# Seating an antibody on a greasy, arginine-rimmed helical surface

Consider the chemical problem first. The target, an ANR family transcriptional regulator from bacteria, offers a binder a small helical surface. Its middle is hydrophobic, with valines, an isoleucine, and several large aromatic rings. Around that middle sit arginines and one notable glutamate. A good partner must cover the grease and still satisfy the charges at the rim.

The binder is an antibody Fv with a heavy and a light chain. All the structures shown here are models, and every effect on binding is a prediction from computation, not a laboratory result.

Target: MNGFRNSSRNGQVWRYQSAGSRAVILEVSGRWMEAAEAWRRAAGVAPRTDWQQFARKRAEHCHRRCRGRV

Starting design: VH: EVQLVESGGGLVQPGGSLRLSCAASGYTIDFSIIHWVRQAPGKGLEWIGGILADPDIAIFSPKFKGRFTISADTSKNTAYLQMNSLRAEDTAVYYCARRNDGTSLDYWGQGTLVTVSS VL: DIQMTQSPSSLSASVGDRVTITCRASSSDLSIIVHWYQQKPGKAPKLLIYSNSNLQSGVPSRFSGSRSGTDFTLTISSLQPEDFATYYCQQQYDSATFGQGTKVEIK

A model of the two together, with the target as the first chain:
Amino acid sequence: MNGFRNSSRNGQVWRYQSAGSRAVILEVSGRWMEAAEAWRRAAGVAPRTDWQQFARKRAEHCHRRCRGRV
Amino acid sequence: EVQLVESGGGLVQPGGSLRLSCAASGYTIDFSIIHWVRQAPGKGLEWIGGILADPDIAIFSPKFKGRFTISADTSKNTAYLQMNSLRAEDTAVYYCARRNDGTSLDYWGQGTLVTVSS
Amino acid sequence: DIQMTQSPSSLSASVGDRVTITCRASSSDLSIIVHWYQQKPGKAPKLLIYSNSNLQSGVPSRFSGSRSGTDFTLTISSLQPEDFATYYCQQQYDSATFGQGTKVEIK
């Protein structure tokens, strides 16, 4: 599956927004651990430092909200 | 005190377009999630989607994907619902609501009525 | 997707009655959490109960919520005149899904 990497044709903004949309869906659904992982993936493709740090902080928030850890 | 105020509703013909606004006050919408929920006359609540205002990430119920878009302008502390190709069944009161730190919707606007009729 | 079936769709009751409203989930997943909202005519919904059983600030203690298996229940122990309204459950699964609503009317 990993034969295709992030490329300039796909644009880092589109990759970040796609990963972030998945993360937001999981978050509003209360699937906290899955949301945390999705936010970490979004951080990995972030085109800007502030978006990367936002995604990492959001992942930490979701991790703290994991069932039994709140 | 947190308030949300919807505006932009009105009468529109089938096939038309309309943009609704959700103006927030008492907090900044940056990094928060605002949801859009509608209610047809005499019917129940229906979730449309939501937006994380910065970095501007929108999500949708599968039913509405493609015809509706959600955006935000953090400089105006406002979220938007753009509705295209409107149909009679889109007639409803449209609410925006803020998601709290969990998953519940703790603050709601008063709603704005959209009527799709020839 | 998890379906939430809310019942009854309407009920008639008198002041002082005990009222019970149920949302049934199509899955027994223990991670399912339900929120309850009250809506009066011409007004926006108001959060009553979050995470199955926690009262939102300012909500009277006659309101309570519970879960048993796939059934999530809102109970009003002694109905008051201001409680005549429509009640909605909301579950958190891939989206914010609402039940169909229960209208509580004066008998």

Numbering ran sequentially along each chain. Binder residues carry the word heavy or light; the others belong to the target. The starting design served as the first running best.

## Heavy CDR-H3 beside Glu27

The first variant combined heavy R99I, light S31V and light Y93S. Heavy Arg99, in CDR-H3, packed on Glu27 and Val28 and formed a salt bridge with Glu27, though it also sat near the like-charged Arg58. Light Ser31 had no steady contact, and light Tyr93 only grazed Ser29. Predicted affinity decreased sharply, so the running best stayed. The model gave no pose reliable enough to read new contacts from. One plausible reason is that isoleucine cannot answer the charge of Glu27, but three changes came together.

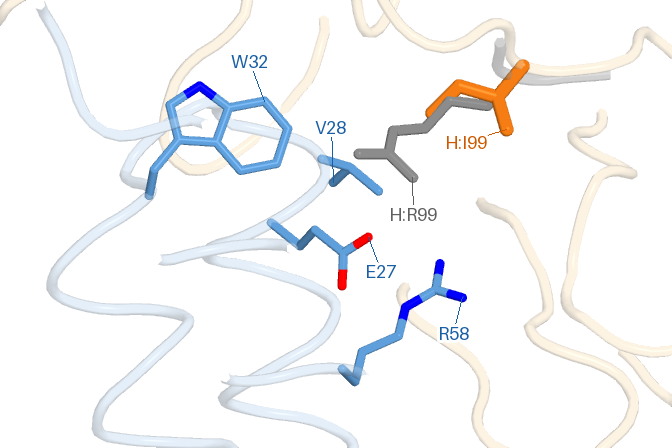
Heavy R99I laid onto the earlier design's pose, with the old side chain in gray, the new one in orange, and target residues Glu27, Val28, Trp32 and Arg58 in blue. Each close-up shows one of several predicted models, with close polar atoms joined by dashes; some don't hold up in repeat predictions, and the text doesn't count them.

The next variant returned to heavy Arg99 with R99S, alongside heavy I29L and heavy D54F. Heavy Ile29 touched nothing steadily, and heavy Asp54, in CDR-H2, just reached Phe54. This combination was computed to be unfavorable, and the running best was kept. Again the new contacts could not be read with confidence. Serine is small and uncharged, so the salt bridge was probably lost, but the result cannot be pinned on any one of the three.

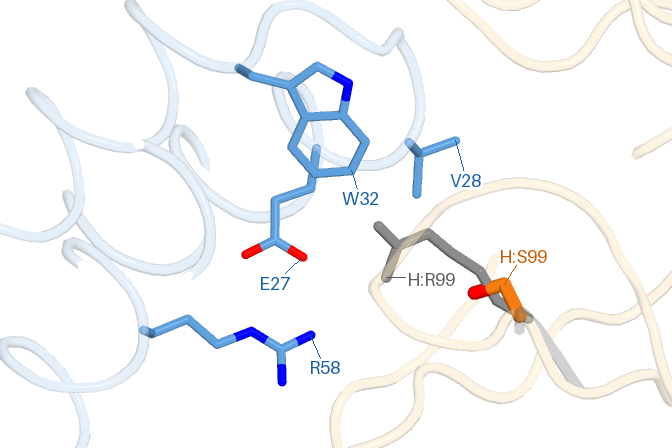
Heavy R99S, shown with target residues Glu27, Val28, Trp32 and Arg58.

## The light chain over Val28 and Ser29

Attention moved to the light chain with I33L and Q92F. Light Ile33 had no steady contact, while light Gln92, in CDR-L3, packed on Ser29. Predicted affinity increased, and this variant became the running best. Light Phe92 now packed on Ile25, Val28 and Ser29, and its backbone hydrogen-bonded to Ser29. Light Leu33 lightly touched Ser29 and Gly30, and light Asp94, already bridged to Arg31, gained a salt bridge with Arg22. The likely reason is that a hydrophobic ring suits this greasy patch better than a polar amide, though light I33L came along too.

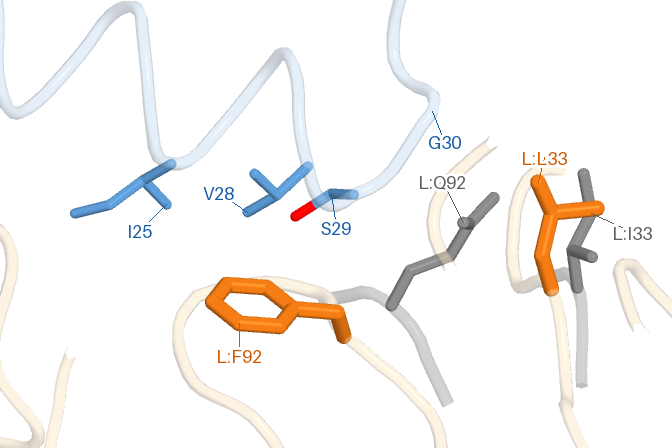
Light Q92F and light I33L, with the old binder laid onto the new pose and target residues Ile25, Val28, Ser29 and Gly30 drawn.

## The CDR-H2 floor

Two neighbors in heavy CDR-H2 changed next: P55L and I57H. Heavy Pro55 packed on Trp51 and Phe54, while heavy Ile57 lay against Gly20, Ser21, Val24 and Trp39. Predicted affinity decreased by a wide margin, and the running best held. No trustworthy pose came back. Histidine is more polar than isoleucine and probably fits poorly against Val24 and Trp39, although the effect of heavy P55L cannot be separated from it.

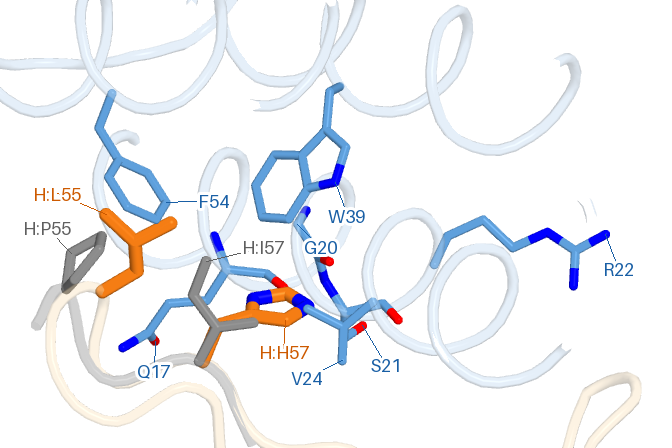
Heavy I57H and heavy P55L laid onto the earlier design's pose, with target residues Gln17, Gly20, Ser21, Arg22, Val24, Trp39 and Phe54.

## Val28, touched by both chains

One variant changed three residues that all packed on Val28: heavy H35Y, heavy T103L and light F92N. Light Phe92 also covered Ile25 and Ser29. The combination was computed to be strongly unfavorable and was set aside, with no dependable contacts to inspect. Light F92N put a polar side chain where a ring had covered hydrophobic surface, which may have hurt, but the two heavy changes could have contributed as much.

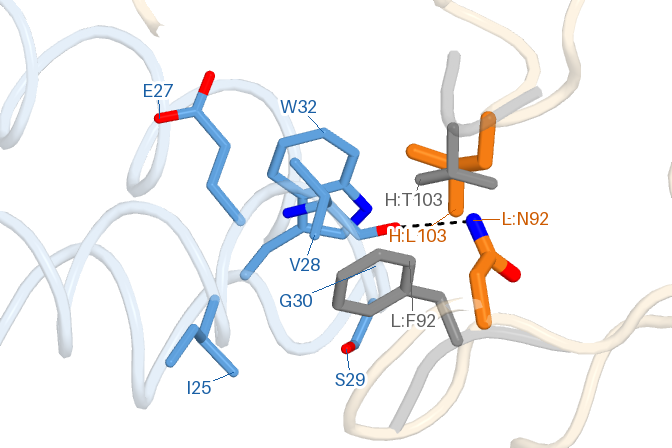
Heavy T103L and light F92N, with target residues Ile25, Glu27, Val28, Ser29, Gly30 and Trp32.

Then came heavy A58T, heavy R99L and light Y93D. Heavy Ala58 only skimmed Ser21. Heavy Arg99 still held its salt bridge with Glu27, and light Tyr93 now packed on Arg31, with backbone hydrogen bonds to Ser29 and Arg31. Predicted affinity fell steeply, and the running best was unchanged. The new interface could not be modelled confidently. As with isoleucine earlier, leucine offers no charge to Glu27; that may be part of the answer, not demonstrably all of it.

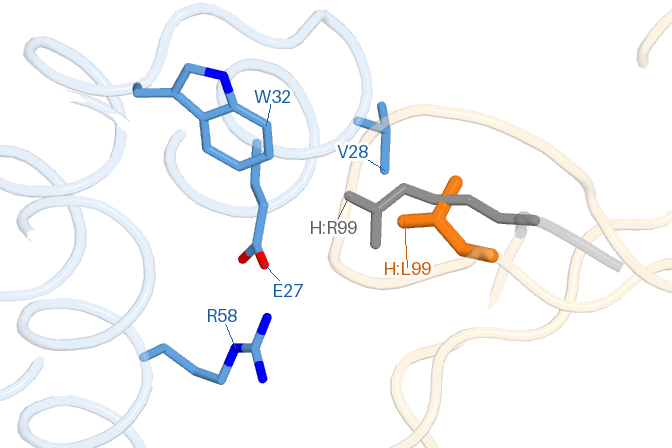
Heavy R99L, with target residues Glu27, Val28, Trp32 and Arg58.

The following variant joined heavy D56W, light F92Y and light D94T. Heavy Asp56 lightly touched Gln17, light Phe92 packed on Ile25, Val28 and Ser29, and light Asp94 bridged Arg22 and Arg31. Predicted affinity was essentially unchanged, so the running best was retained. Light Tyr92 kept Val28 and Ser29 but not Ile25, and light Thr94 lost both salt bridges. Heavy Trp56 gained a backbone hydrogen bond to Gln17. Gains and losses may have offset one another; the contacts alone do not settle it.

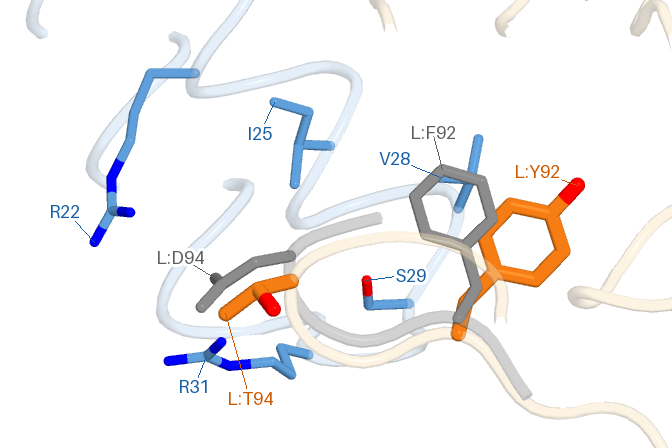
Light F92Y and light D94T, with target residues Arg22, Ile25, Val28, Ser29 and Arg31.

## The center, between Val28 and Trp32

Here the changes were heavy I33V and heavy T103N, at two residues that both packed on Val28. Predicted affinity increased, and the variant was carried forward as the running best. Heavy Asn103 packed on Val28 and Trp32, while the smaller heavy Val33 only brushed Val24. Several other contacts disappeared, including heavy Phe31 against Phe54 and the backbone hydrogen bonds from light Phe92 and light Tyr93 to Ser29. The added reach to Trp32 may have helped, but the contact list as a whole does not explain the gain.

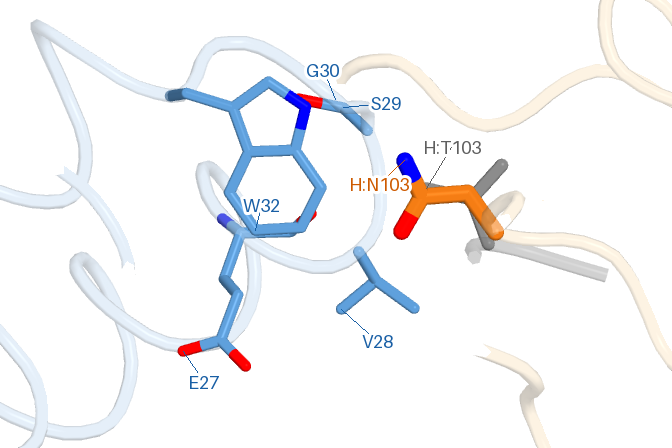
Heavy T103N, with target residues Glu27, Val28, Ser29, Gly30 and Trp32.

Heavy residue 103 changed again, N103V, together with heavy D54F and heavy D56G. Heavy Asn103 packed on Val28 and Trp32; heavy Asp54 barely met Phe54, and heavy Asp56 barely met Gln17. The set was computed to be favorable, and it replaced the running best. Heavy Phe54 now packed on Asp50, Trp51 and Phe54, heavy Phe31 was back against Phe54, and heavy Val103 kept both of its partners. An aromatic ring probably suits Trp51 and Phe54 better than an acid does. Heavy D54F had also appeared in an unfavorable variant, a reminder that company and background matter.

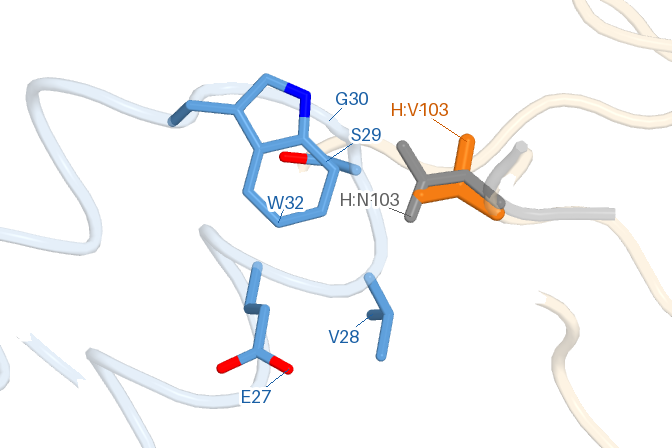
Heavy N103V, with target residues Glu27, Val28, Ser29, Gly30 and Trp32.

## The Arg31 edge

Light F92Y returned, now paired with light Y93H. Light Phe92 packed on Ile25, Val28 and Ser29; light Tyr93 packed on Arg31 and hydrogen-bonded to it through both backbone and side chain. Predicted affinity dropped heavily, and the running best remained. Light His93 still packed on Arg31 but lost both hydrogen bonds, while light Tyr92 missed Ile25. Light F92Y had earlier been part of a neutral variant, so suspicion leans toward light Y93H, without proof.

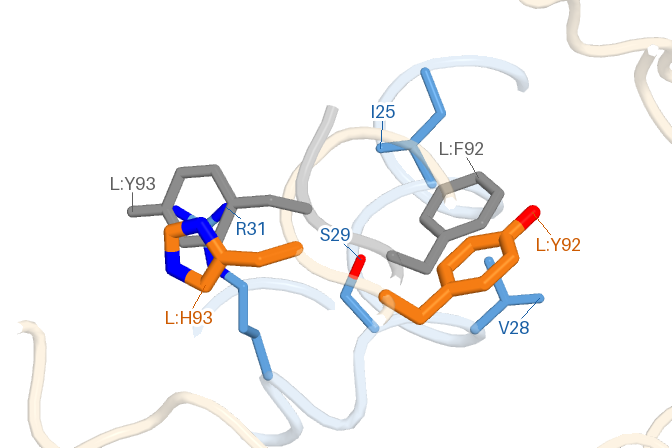
Light F92Y and light Y93H, with target residues Ile25, Val28, Ser29 and Arg31.

## The aromatic corner

Two heavy phenylalanines were changed to leucine, F31L and F54L. Heavy Phe31 packed on Phe54 and made a backbone hydrogen bond to Arg58; heavy Phe54 covered Asp50, Trp51 and Phe54. This was computed to be unfavorable, and the running best stood. Heavy Leu31 kept its contacts, but heavy Leu54 retained only Phe54, and heavy Pro55 lost Tyr16 and Trp51. Leucine lacks an aromatic ring, a likely handicap against this corner, even though heavy His35 and heavy Leu52 each picked up a contact.

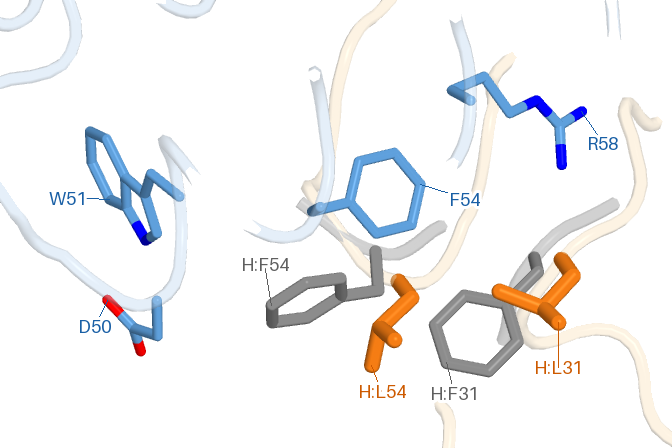
Heavy F31L and heavy F54L, with target residues Asp50, Trp51, Phe54 and Arg58.

Heavy F54L came back with heavy V33A and light L33I. Heavy Val33 packed on Val28, and light Leu33 lightly touched Ser29 and Gly30. Predicted affinity decreased greatly, leaving the running best in place. The pose was too uncertain to interpret. Alanine is smaller than valine and may leave Val28 less well covered, but this variant does not isolate that effect.

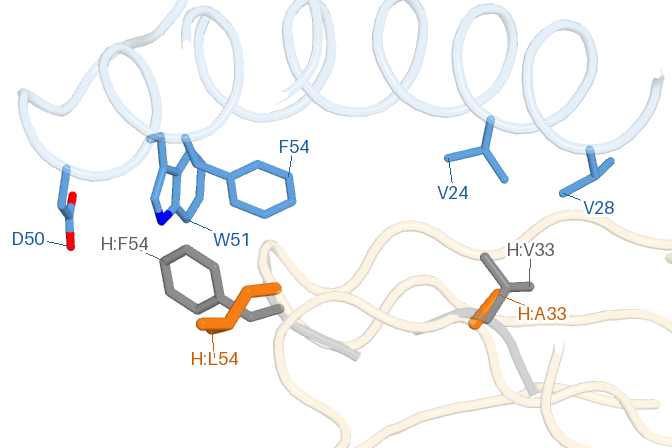
Heavy F54L and heavy V33A, with target residues Val24, Val28, Asp50, Trp51 and Phe54.

What about a larger, more polar residue nearby? The variant carried heavy L52Y and heavy G56I. Heavy Leu52 packed on Val24, Trp39 and Phe54, and heavy Gly56 just touched Gln17. Predicted affinity decreased, and neither change was kept. On paper, heavy Tyr52 looked richer: it kept those partners, added Glu27 and Arg58, and hydrogen-bonded to both. Yet heavy Phe31 lost its backbone hydrogen bond to Arg58, and heavy Phe54 lost its packing on the target's Phe54. Those losses may have outweighed the gains.

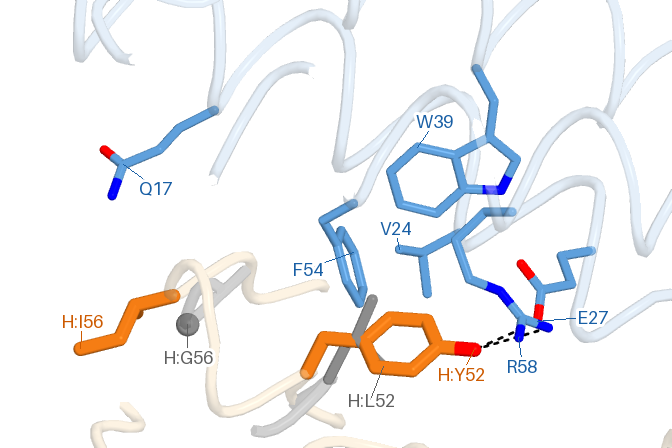
Heavy L52Y and heavy G56I, with target residues Gln17, Val24, Glu27, Trp39, Phe54 and Arg58.

## Glu27 revisited

Heavy R99S was tried again, now with heavy V103N. Heavy Arg99 bridged Glu27 near Arg58, and heavy Val103 packed on Val28 and Trp32. Predicted affinity stayed about level, and the running best was not replaced. Heavy Ser99 barely touched Val28, and heavy Asn103 kept Val28 but not Trp32. Losing a salt bridge without a clear penalty is instructive: serine also removed the like charge beside Arg58, which may have offset some of the cost.

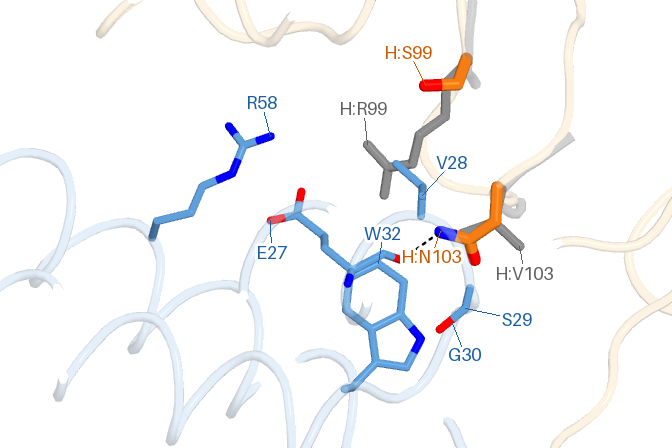
Heavy V103N and heavy R99S, with target residues Glu27, Val28, Ser29, Gly30, Trp32 and Arg58.

## From Ile25 to the arginine rim

Heavy I59T was paired with light Y93D. Heavy Ile59 packed on Ser21, Val24 and Ile25, and light Tyr93 held Arg31 through packing and hydrogen bonds. Predicted affinity plunged, and the running best carried on. No pose was firm enough to show what replaced those contacts. Threonine is more polar than isoleucine, a probable drawback beside Val24 and Ile25, though light Y93D may share the blame.

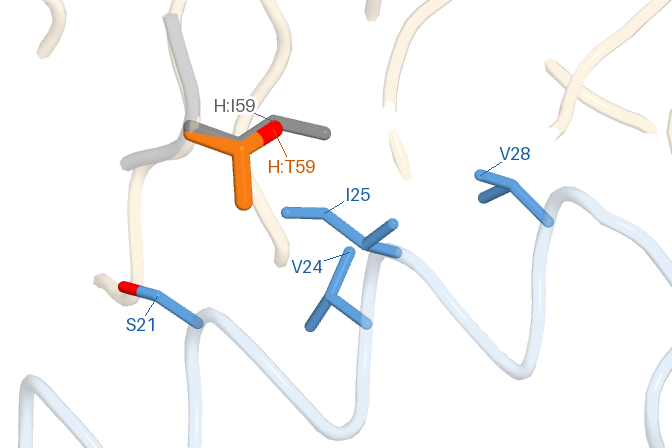
Heavy I59T, with target residues Ser21, Val24, Ile25 and Val28.

A gentler change at that position, heavy I59V, came with heavy G56I and light D94M. Light Asp94 bridged Arg22 and Arg31, and heavy Gly56 grazed Gln17. The variant was computed to be highly unfavorable, so the running best survived. Heavy Val59 kept all of heavy Ile59's partners, but heavy Phe54 lost Asp50 and Phe54, and light Met94 made no salt bridge. Methionine's lack of charge may have mattered, yet light D94T had also given up those bridges in a neutral variant. The contacts leave the size of the drop unexplained.

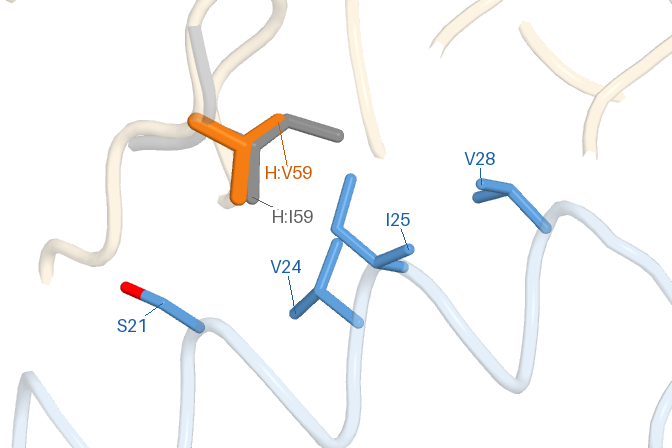
Heavy I59V, with target residues Ser21, Val24, Ile25 and Val28.

Another variant joined heavy G56Q to light Y93E. Heavy Gly56 barely reached Gln17, while light Tyr93 packed on Arg31 and hydrogen-bonded to it. Predicted affinity decreased, and the running best was left as it was. Heavy Gln56 gained a backbone hydrogen bond to Gln17, but light Glu93 contacted only Ser29, through its backbone. An acid near an arginine sounds attractive, yet no salt bridge appeared in the model; the lost tyrosine contacts are a likely cause.

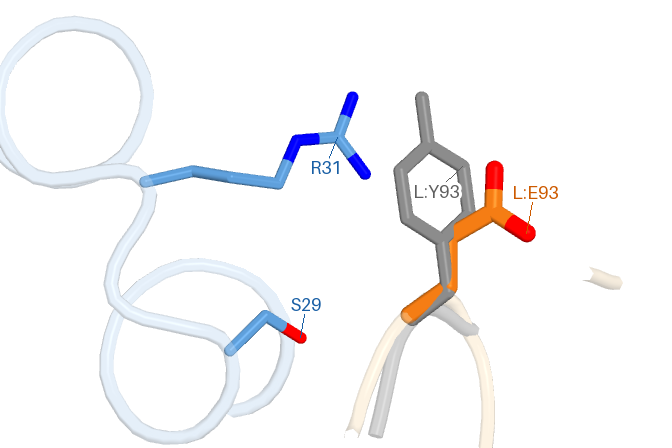
Light Y93E, with target residues Ser29 and Arg31.

## The design that remained

The overall best was therefore the variant that introduced heavy D54F, D56G and N103V, on top of the earlier accepted changes heavy I33V, light I33L and light Q92F. Its predicted affinity was far higher than that of the starting design.

Final design: VH: EVQLVESGGGLVQPGGSLRLSCAASGYTIDFSVIHWVRQAPGKGLEWIGGILAFPGIAIFSPKFKGRFTISADTSKNTAYLQMNSLRAEDTAVYYCARRNDGVSLDYWGQGTLVTVSS VL: DIQMTQSPSSLSASVGDRVTITCRASSSDLSILVHWYQQKPGKAPKLLIYSNSNLQSGVPSRFSGSRSGTDFTLTISSLQPEDFATYYCQQFYDSATFGQGTKVEIK

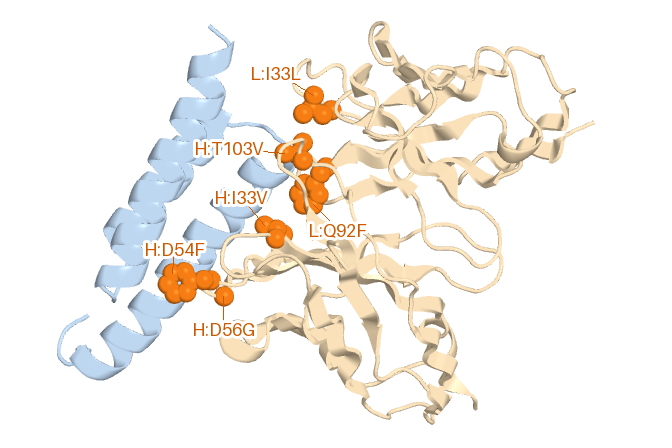
The whole final complex, with the target in pale blue, the binder in pale orange, and the side chains that differ from the start as orange spheres.

## What this target wants from a binder

The predictions favor a hydrophobic heavy-chain surface over Val24, Val28, Trp39, Trp51 and Phe54. Heavy 54 and light 92 are the clearest places for an aromatic ring. Phenylalanine entered both in favorable variants, and both variants with leucine at heavy 54 fared worse. At light 92, asparagine appeared in a strongly unfavorable variant, while tyrosine gave mixed results.

Heavy 52, 55, 57 and 59 carry much of the remaining hydrophobic contact. Leucine, proline, isoleucine and isoleucine were the safest choices there, though every alternative was tested in company. Heavy 33 favored valine, and heavy 103 accepted valine or asparagine; alanine at 33 and leucine at 103 appeared only in strongly unfavorable combinations.

At the rim, light Tyr93 deserves protection: serine, aspartate, histidine and glutamate there all came in losing variants. Light Asp94 offers salt bridges to Arg22 and Arg31, but their value remains uncertain. Heavy Arg99 pairs with Glu27, and isoleucine or leucine there is best avoided; serine was tolerated once, so the salt bridge may not be essential. Heavy 56 seems best left as glycine, since extra backbone hydrogen bonds to Gln17 brought no overall gain.

The broader lesson is to cover the grease with well-matched hydrophobic side chains, keep the tyrosine at Arg31, and not judge a change by the number of contacts it adds.